Changing a nanobody against a bacterial VRR-NUC domain protein

The target was a bacterial VRR-NUC domain-containing protein: MAAEKQFENKVKGWLNQLKQDGQPIKFIKIWGGGFQKAGIPDLICCINGIYFEVELKASNGKPSELQEYNIRVTNEANGIGMILYPEGFDQFKNIVKGVIQCNIHIQGLTALKAANSNTKCAILTESKP

The starting nanobody was: EVQLVESGGGVVQPGRSLRLSCAASGFDVGDYRMHWVRQAPGKGLEWIGNINLVDTTDYNPSLKSLVTISRDDSTNTLYLQMNSLRAEDTAIYYCARSDGYSTGIGAFTYWGKGTLVTVSS

Co-folded model of the target and the binder:
Amino acid sequence: MAAEKQFENKVKGWLNQLKQDGQPIKFIKIWGGGFQKAGIPDLICCINGIYFEVELKASNGKPSELQEYNIRVTNEANGIGMILYPEGFDQFKNIVKGVIQCNIHIQGLTALKAANSNTKCAILTESKP
Amino acid sequence: EVQLVESGGGVVQPGRSLRLSCAASGFDVGDYRMHWVRQAPGKGLEWIGNINLVDTTDYNPSLKSLVTISRDDSTNTLYLQMNSLRAEDTAIYYCARSDGYSTGIGAFTYWGKGTLVTVSS
């Protein structure tokens, strides 16, 4: 619990540095209070128009079956879903930077088609089990 | 502790090229906006340019054709490539870190000690 929260603060801290640097990023920490659908990830991000779902785990944490299902559905929908462990943080940074560096032209619905055809954008949805 | 150490300065002939290095410690150079600044003898500080967290560079318009900023995350080192050096490029060259988007030198939080470049025939 404490290690997972420490890792969460590290990830949010880095995302805030990108935001303060003026990069095209918005993220929201999801809290469990009030109304919540089961399996909703810890972080939801929009990075250069791309939807991210990120479940944060300490190195010894296990995802639930519902978390794994929601991540899979996100990836099938051409978002970027992952379970992120501390050991994968450098790879996460590279994925985010790569999405930002990709010259994606988002003009309504056609921007999503252009992003899917851009081989210059090496988007990895890899997560550590 | 954050440290920045510049190197690669020295005496160079006009028309030559020179690459300066800035070795960073205490932080990852790829996680911050990094700057080069110079100070000619008897002059104020002159901003050269920066590189942001996603490797986009921005340069002082008066120097844009003469300089290139890059970095190598594997060695945690920032670089300044200078071409076609002139006598007026004689200066102490500093690298610096800012903690976000900055519009002025006064917002830079950490500085190196500088490296002297002398352009002389």
């Amino acid at each position: 619990m404490a290690a997972e929260k420490q890792f969460e603060n590290k990830v949010k801290g880095w995302l805030n540095q990108l935001k303060q640097d003026g990069q095209p990023i918005k993220f929201i920490k999801i809290w469990g209070g009030g109304f919540q659908k089961a399996g909703i990830p810890d972080l939801i991000c929009c990075i250069n128009g791309i939807y991210f779902e990120v479940e944060l785990k300490a190195s010894n944490g296990k995802p639930s079956e519902l978390q794994e299902y929601n991540i899979r559905v996100t990836n099938e929908a051409n978002g970027i879903g992952m379970i992120l462990y501390p050991e994968g943080f450098d790879q996460f940074k590279n994925i985010v930077k790569g999405v930002i560096q990709c010259n994606i032209h988002i003009q309504g619905l056609t921007a999503l088609k252009a992003a899917n055809s851009n081989t210059k954008c090496a988007i990895l949805t890899e997560s550590k089990p | 502790e954050v440290q920045l150490v510049e190197s690669g300065g020295g005496v160079v002939q006009p028309g030559r090229s020179l690459r300066l290095s800035c070795a960073a410690s205490g932080f990852d150079v790829g996680d911050y906006r990094m700057h080069w600044v110079r100070q000619a003898p008897g002059k104020g500080l002159e901003w050269i340019g920066n590189i942001n967290l996603v490797d986009t560079t921005d340069y002082n318009p008066s120097l844009k054709s003469l300089v290139t900023i890059s970095r190598d995350d594997s060695t945690n080192t920032l670089y300044l490539q200078m071409n076609s050096l002139r006598a007026e490029d004689t200066a102490i060259y500093y690298c610096a870190r800012s903690d976000g988007y900055s519009t002025g030198i006064g917002a830079f939080t950490y500085w190196g000690k500088g490296t002297l470049v002398t352009v002389s025939s």

All structures here were computed, and every verdict on binding came from a prediction about the interface, not a measurement. Residues are numbered sequentially along each chain, not by an antibody scheme.

The starting design sat against two helical stretches of the target. In CDR1, the Gly30 backbone hydrogen-bonded to target Lys97, Asp31 hydrogen-bonded to target Trp14 and formed a salt bridge with target Lys93, Tyr32 met target Gln17, and Arg33 paired with target Asp21. In CDR2, Leu53 rested on target Gln17, Leu18 and Asp21, and Val54 on target Gln23, Lys97 and Ile100. In CDR3, Tyr101 shared a backbone hydrogen bond with target Gln20.

1. Y101K scored level with the starting design, which remained the current lead. The tyrosine had bonded to target Gln20 and leaned on target Asp21, whereas the lysine only grazed Gln20. Binder Asp31 gained packing against target Trp14. The aromatic ring seemed dispensable.

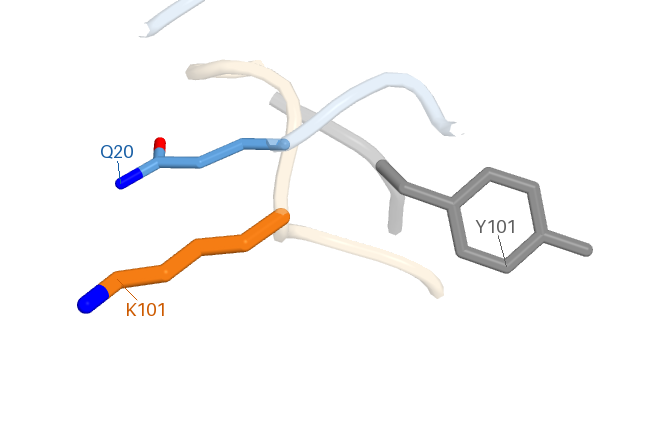
Y101K near target Gln20, with the old binder laid onto the new pose; old side chains are gray, new ones orange and target residues blue. Each close-up shows one of several predicted models, with close polar atoms joined by dashes; the text follows the consensus of the predictions, so the two can differ.

2. N52S, L53I and Y101K together scored above the start and became the current lead. Ile53 kept the leucine's packing and added a backbone hydrogen bond to target Asp21. Ser52, like the asparagine, hardly met the target, and Lys101 retained the backbone bond to target Gln20. The new bond may have helped, but this mutant could not separate the changes.

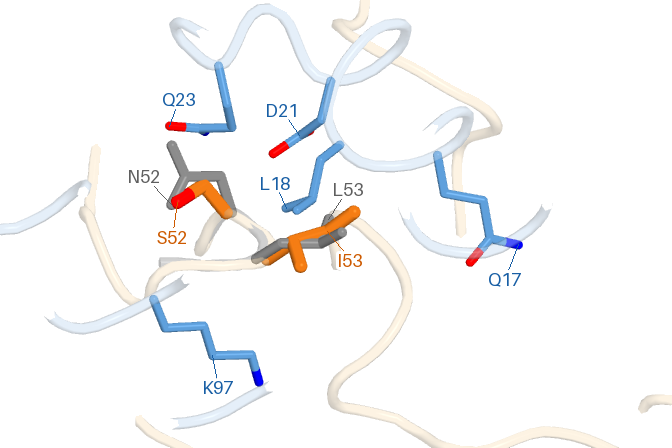
L53I and N52S among target Gln17, Leu18, Asp21 and Gln23.

3. G104N scored above the current lead and was carried forward. Neither residue at this CDR3 position made lasting contact with the target, although the backbone of binder Asp31 gained a hydrogen bond to target Gln17. The benefit was presumably indirect, perhaps because replacing a flexible glycine steadied the loop.

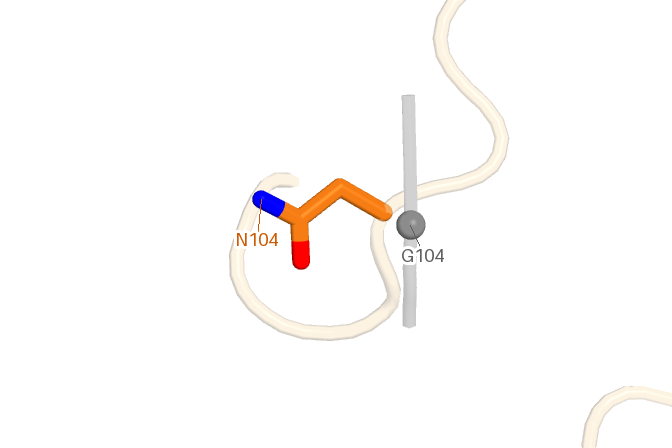
G104N, with no target residue close enough to draw.

4. Combining G30A, S52Y and V54Y gave a mutant that scored far below the current lead. It could not be placed reliably on the target. Gly30 had bonded to target Lys97, and Val54 had nestled against it while bonding through its backbone to target Gln101. All three replacements were larger, so crowding was a plausible cause.

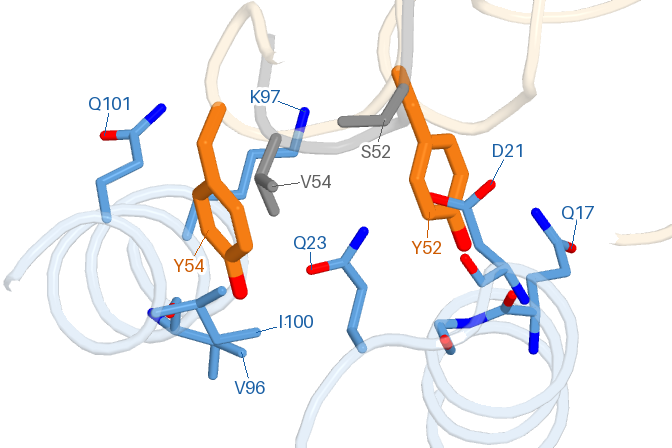
V54Y and S52Y laid onto the earlier pose, near target Asp21, Gln23, Lys97 and Ile100.

5. D31Q, R33Y and I53K scored far below the current lead, with no dependable binding pose. The changes removed the charges that paired with target Lys93 and Asp21 and put a charge where isoleucine had met target Leu18. Any of these could have been costly.

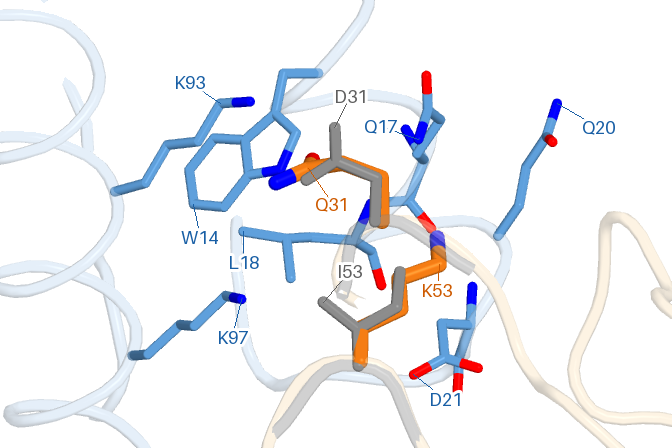
I53K and D31Q laid onto the earlier pose, near target Trp14, Leu18, Asp21 and Lys93.

6. With D31E alone, the nanobody scored below the current lead. Glutamate kept the salt bridge to target Lys93 and the packing against target Trp14, but lost the hydrogen bonds to Trp14 and target Gln17. Binder Gly30 also let go of target Lys97. Charge was apparently not enough, since one extra methylene disturbed the local fit.

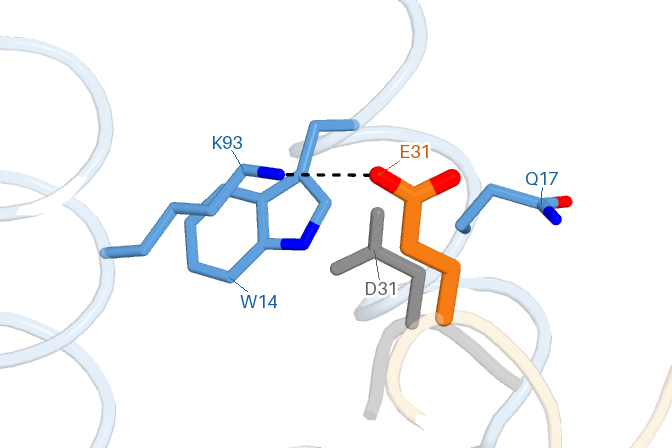
D31E beside target Trp14, Gln17 and Lys93.

7. The mutant carrying D31T, Y32R and D99Y scored far below the current lead. Its placement was too uncertain to assign contacts. Threonine could not replace the salt bridge to target Lys93, and arginine removed the ring that had lain against target Gln17. Binder Asp99 had only brushed target Gln20, making the CDR1 changes the likelier causes.

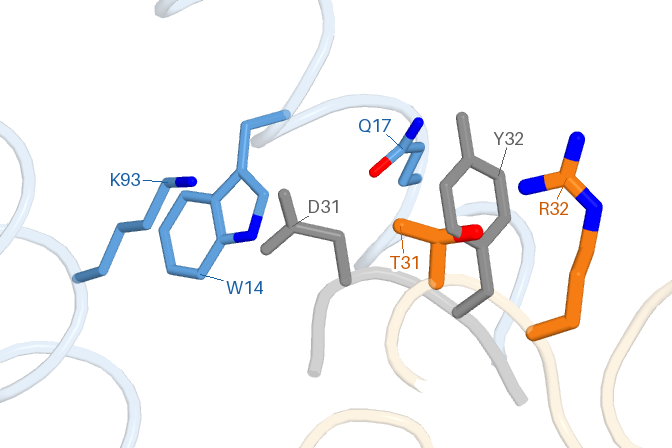
D31T and Y32R with target Trp14, Gln17 and Lys93.

8. I53L, which restored the starting residue, scored far below the current lead. Leucine still rested on target Gln17, Leu18 and Asp21, but its backbone made no bond to Asp21. Binder Arg33 lost its packing and its hydrogen bond to that residue's backbone, and binder Asp31 lost its bond to target Gln17. This isolated the value of isoleucine, whose branch nearer the backbone may have positioned the surrounding contacts.

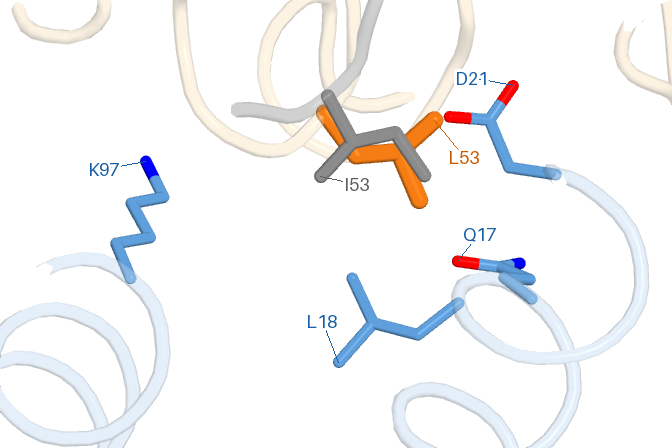
I53L among target Gln17, Leu18, Asp21 and Lys97.

9. R33E scored far below the current lead and yielded no trustworthy pose. Arginine had held target Asp21 through a salt bridge, a hydrogen bond and packing. A shorter, negative side chain would be expected to forfeit those contacts and repel the aspartate.

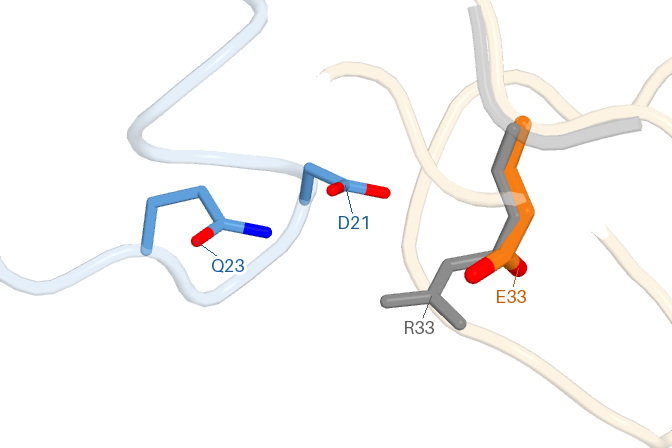
R33E beside target Asp21 and Gln23.

10. Paired together, I53L and D99N scored far below the current lead. The Leu53 backbone bonded to target Lys97 instead of target Asp21, while Asn99 stayed marginal. Bonds to target Gln17 and Gln20 disappeared, and binder Arg71 came near the like charge of Lys97. Since I53L alone had fared similarly, little could be learned about D99N.

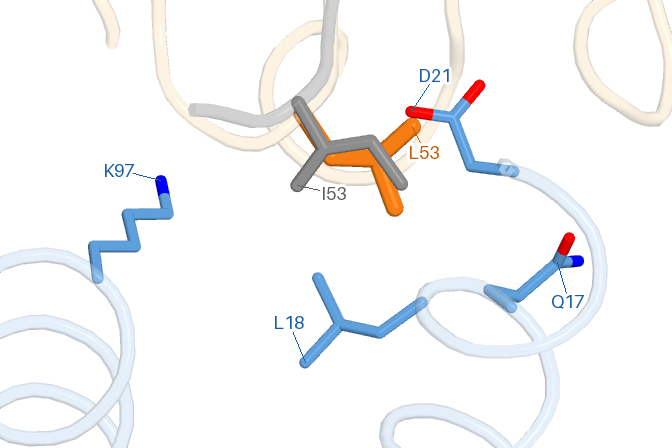
I53L with target Gln17, Leu18, Asp21 and Lys97.

11. I53L with K101R also scored far below the current lead. Leucine again lacked the backbone bond to target Asp21, and binder Arg33 again lost part of its hold there. Arg101 lay against Asp21 but dropped the backbone bond to target Gln20, so it offered no evident compensation.

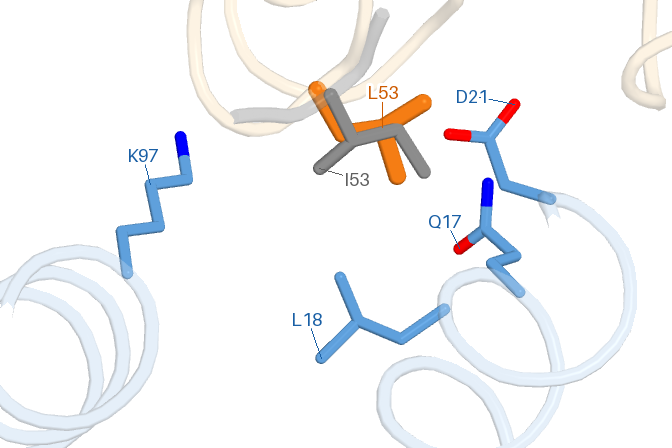
I53L beside target Gln17, Leu18, Asp21 and Lys97.

12. D31K and Y32P produced a mutant that scored far below the current lead and had no reliable placement. Lysine put a positive charge where aspartate had paired with target Lys93. Proline removed the ring next to target Gln17 and may also have distorted CDR1.

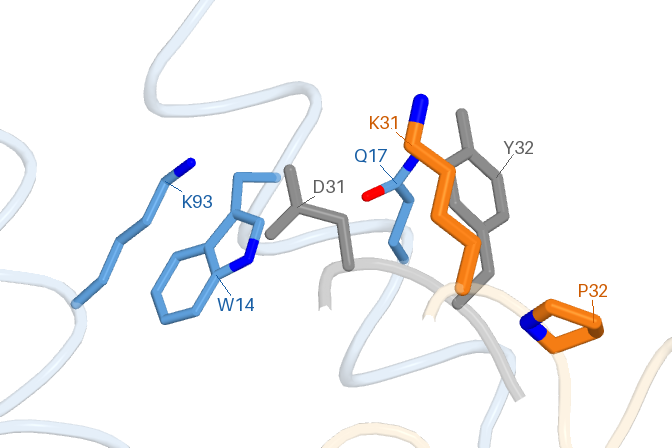
D31K and Y32P near target Trp14, Gln17 and Lys93.

13. With G30Y, D31L and I53V, the design scored far below the current lead, and its pose was unresolved. Tyrosine added bulk where glycine had approached target Lys97, leucine could not make the polar bonds to target Trp14 and Lys93, and valine offered less surface to target Leu18. Their separate costs remained unknown.

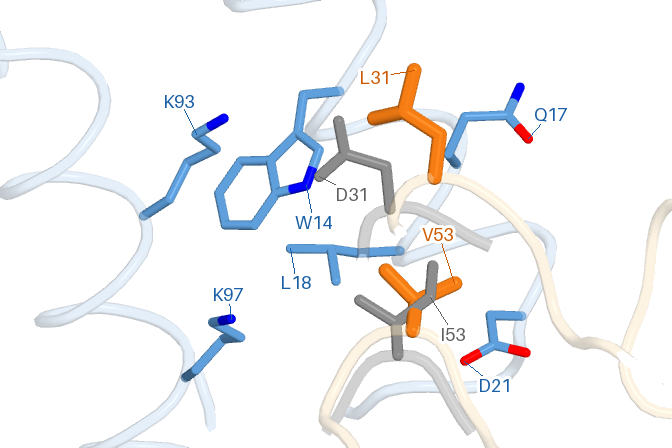
I53V and D31L near target Trp14, Leu18, Asp21 and Lys93.

14. D55H and D99Y scored below the current lead. Tyr99 gained packing against target Gln17 and Gln20, while His55 in CDR2, like the aspartate, only skimmed target Gln101. Binder Arg71 came close to target Lys97. Removing two negative charges may have worsened that repulsion enough to outweigh the extra packing.

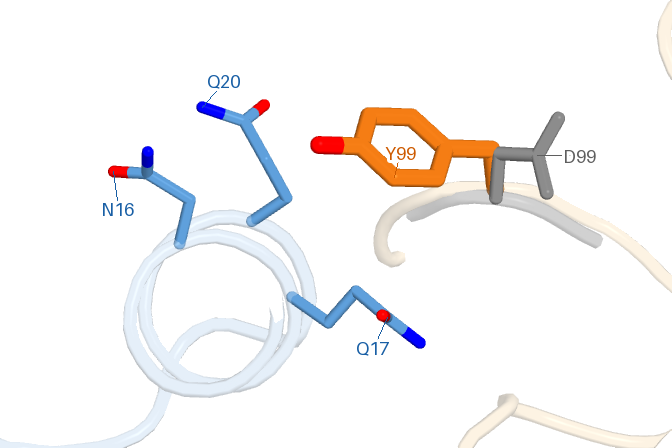
D99Y beside target Asn16, Gln17 and Gln20.

15. The combination of D31G, D99N and K101T scored far below the current lead. Gly31 gave up target Trp14 and Lys93, binder Gly30 lost its bond to target Lys97, and Thr101 lost the bond to target Gln20. Asn99 remained peripheral. A new salt bridge from binder Asp73 to Lys97 apparently could not offset the losses.

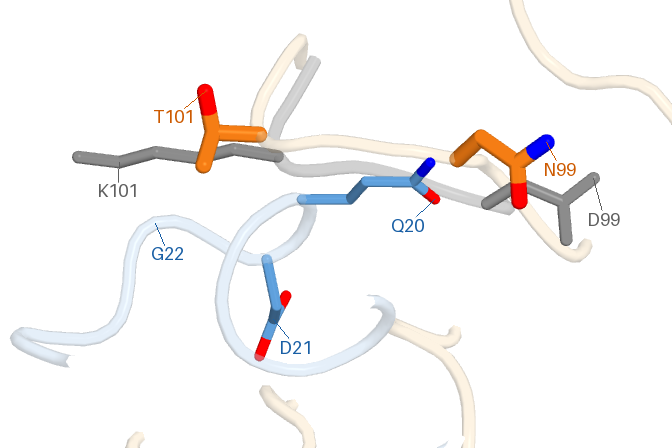
K101T and D99N with target Gln20, Asp21 and Gly22.

16. G100K and S102T scored above the current lead, and both were kept. Lys100 lay against target Gln20, which glycine had scarcely reached, while position 102 still had no stable contact. Target Gln17 now bonded to the backbone of binder Asp99 instead of binder Asp31. The lysine's long side chain plausibly helped, though neither change was tested alone.

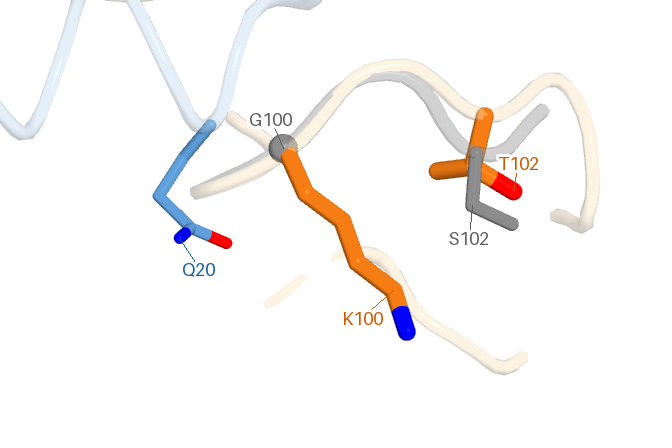
G100K and S102T with target Gln20.

17. Y32N, R33Y and K100A scored far below this new lead, leaving no credible pose. They removed side chains that had met target Gln17, Asp21 and Gln20, respectively. Losing the Arg33 salt bridge was a likely contributor, consistent with R33E.

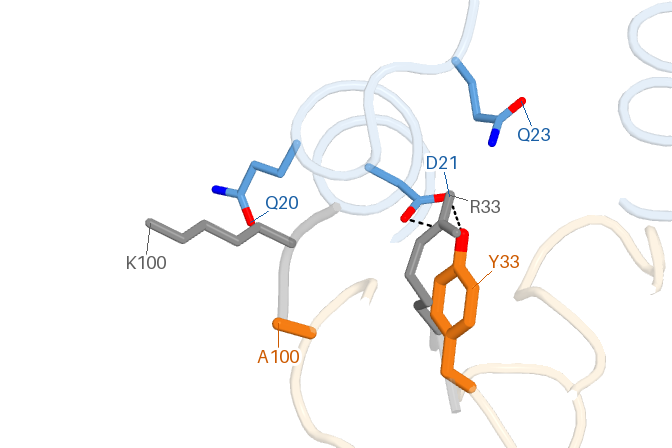
R33Y and K100A near target Gln20, Asp21 and Gln23.

Mutant 16 was the best design overall, carrying N52S, L53I, G100K, Y101K, S102T and G104N. It scored far above the start, and its interface was predicted with moderate confidence.

Its sequence was: EVQLVESGGGVVQPGRSLRLSCAASGFDVGDYRMHWVRQAPGKGLEWIGNISIVDTTDYNPSLKSLVTISRDDSTNTLYLQMNSLRAEDTAIYYCARSDKKTTNIGAFTYWGKGTLVTVSS

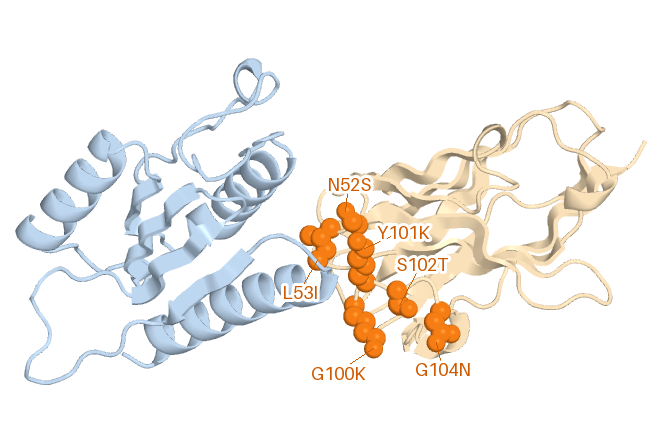
The final complex, with the target pale blue, the binder pale orange and side chains that differ from the start as orange spheres.

The predictions favored a binder with two charged anchors: a short acidic Asp31 facing target Trp14 and Lys93, and a long basic Arg33 facing target Asp21. Beside them, they preferred isoleucine to leucine at binder position 53, against target Gln17, Leu18 and Asp21. Small Gly30, aromatic Tyr32 and compact, hydrophobic Val54 also carried the interface, though they were changed only in combinations. CDR3 had more latitude, accepting lysines near target Gln20 and changes at positions without steady contact. The predictions argued against removing or reversing either anchor's charge, lengthening Asp31 and, less certainly, adding bulk at binder positions 30, 52 and 54.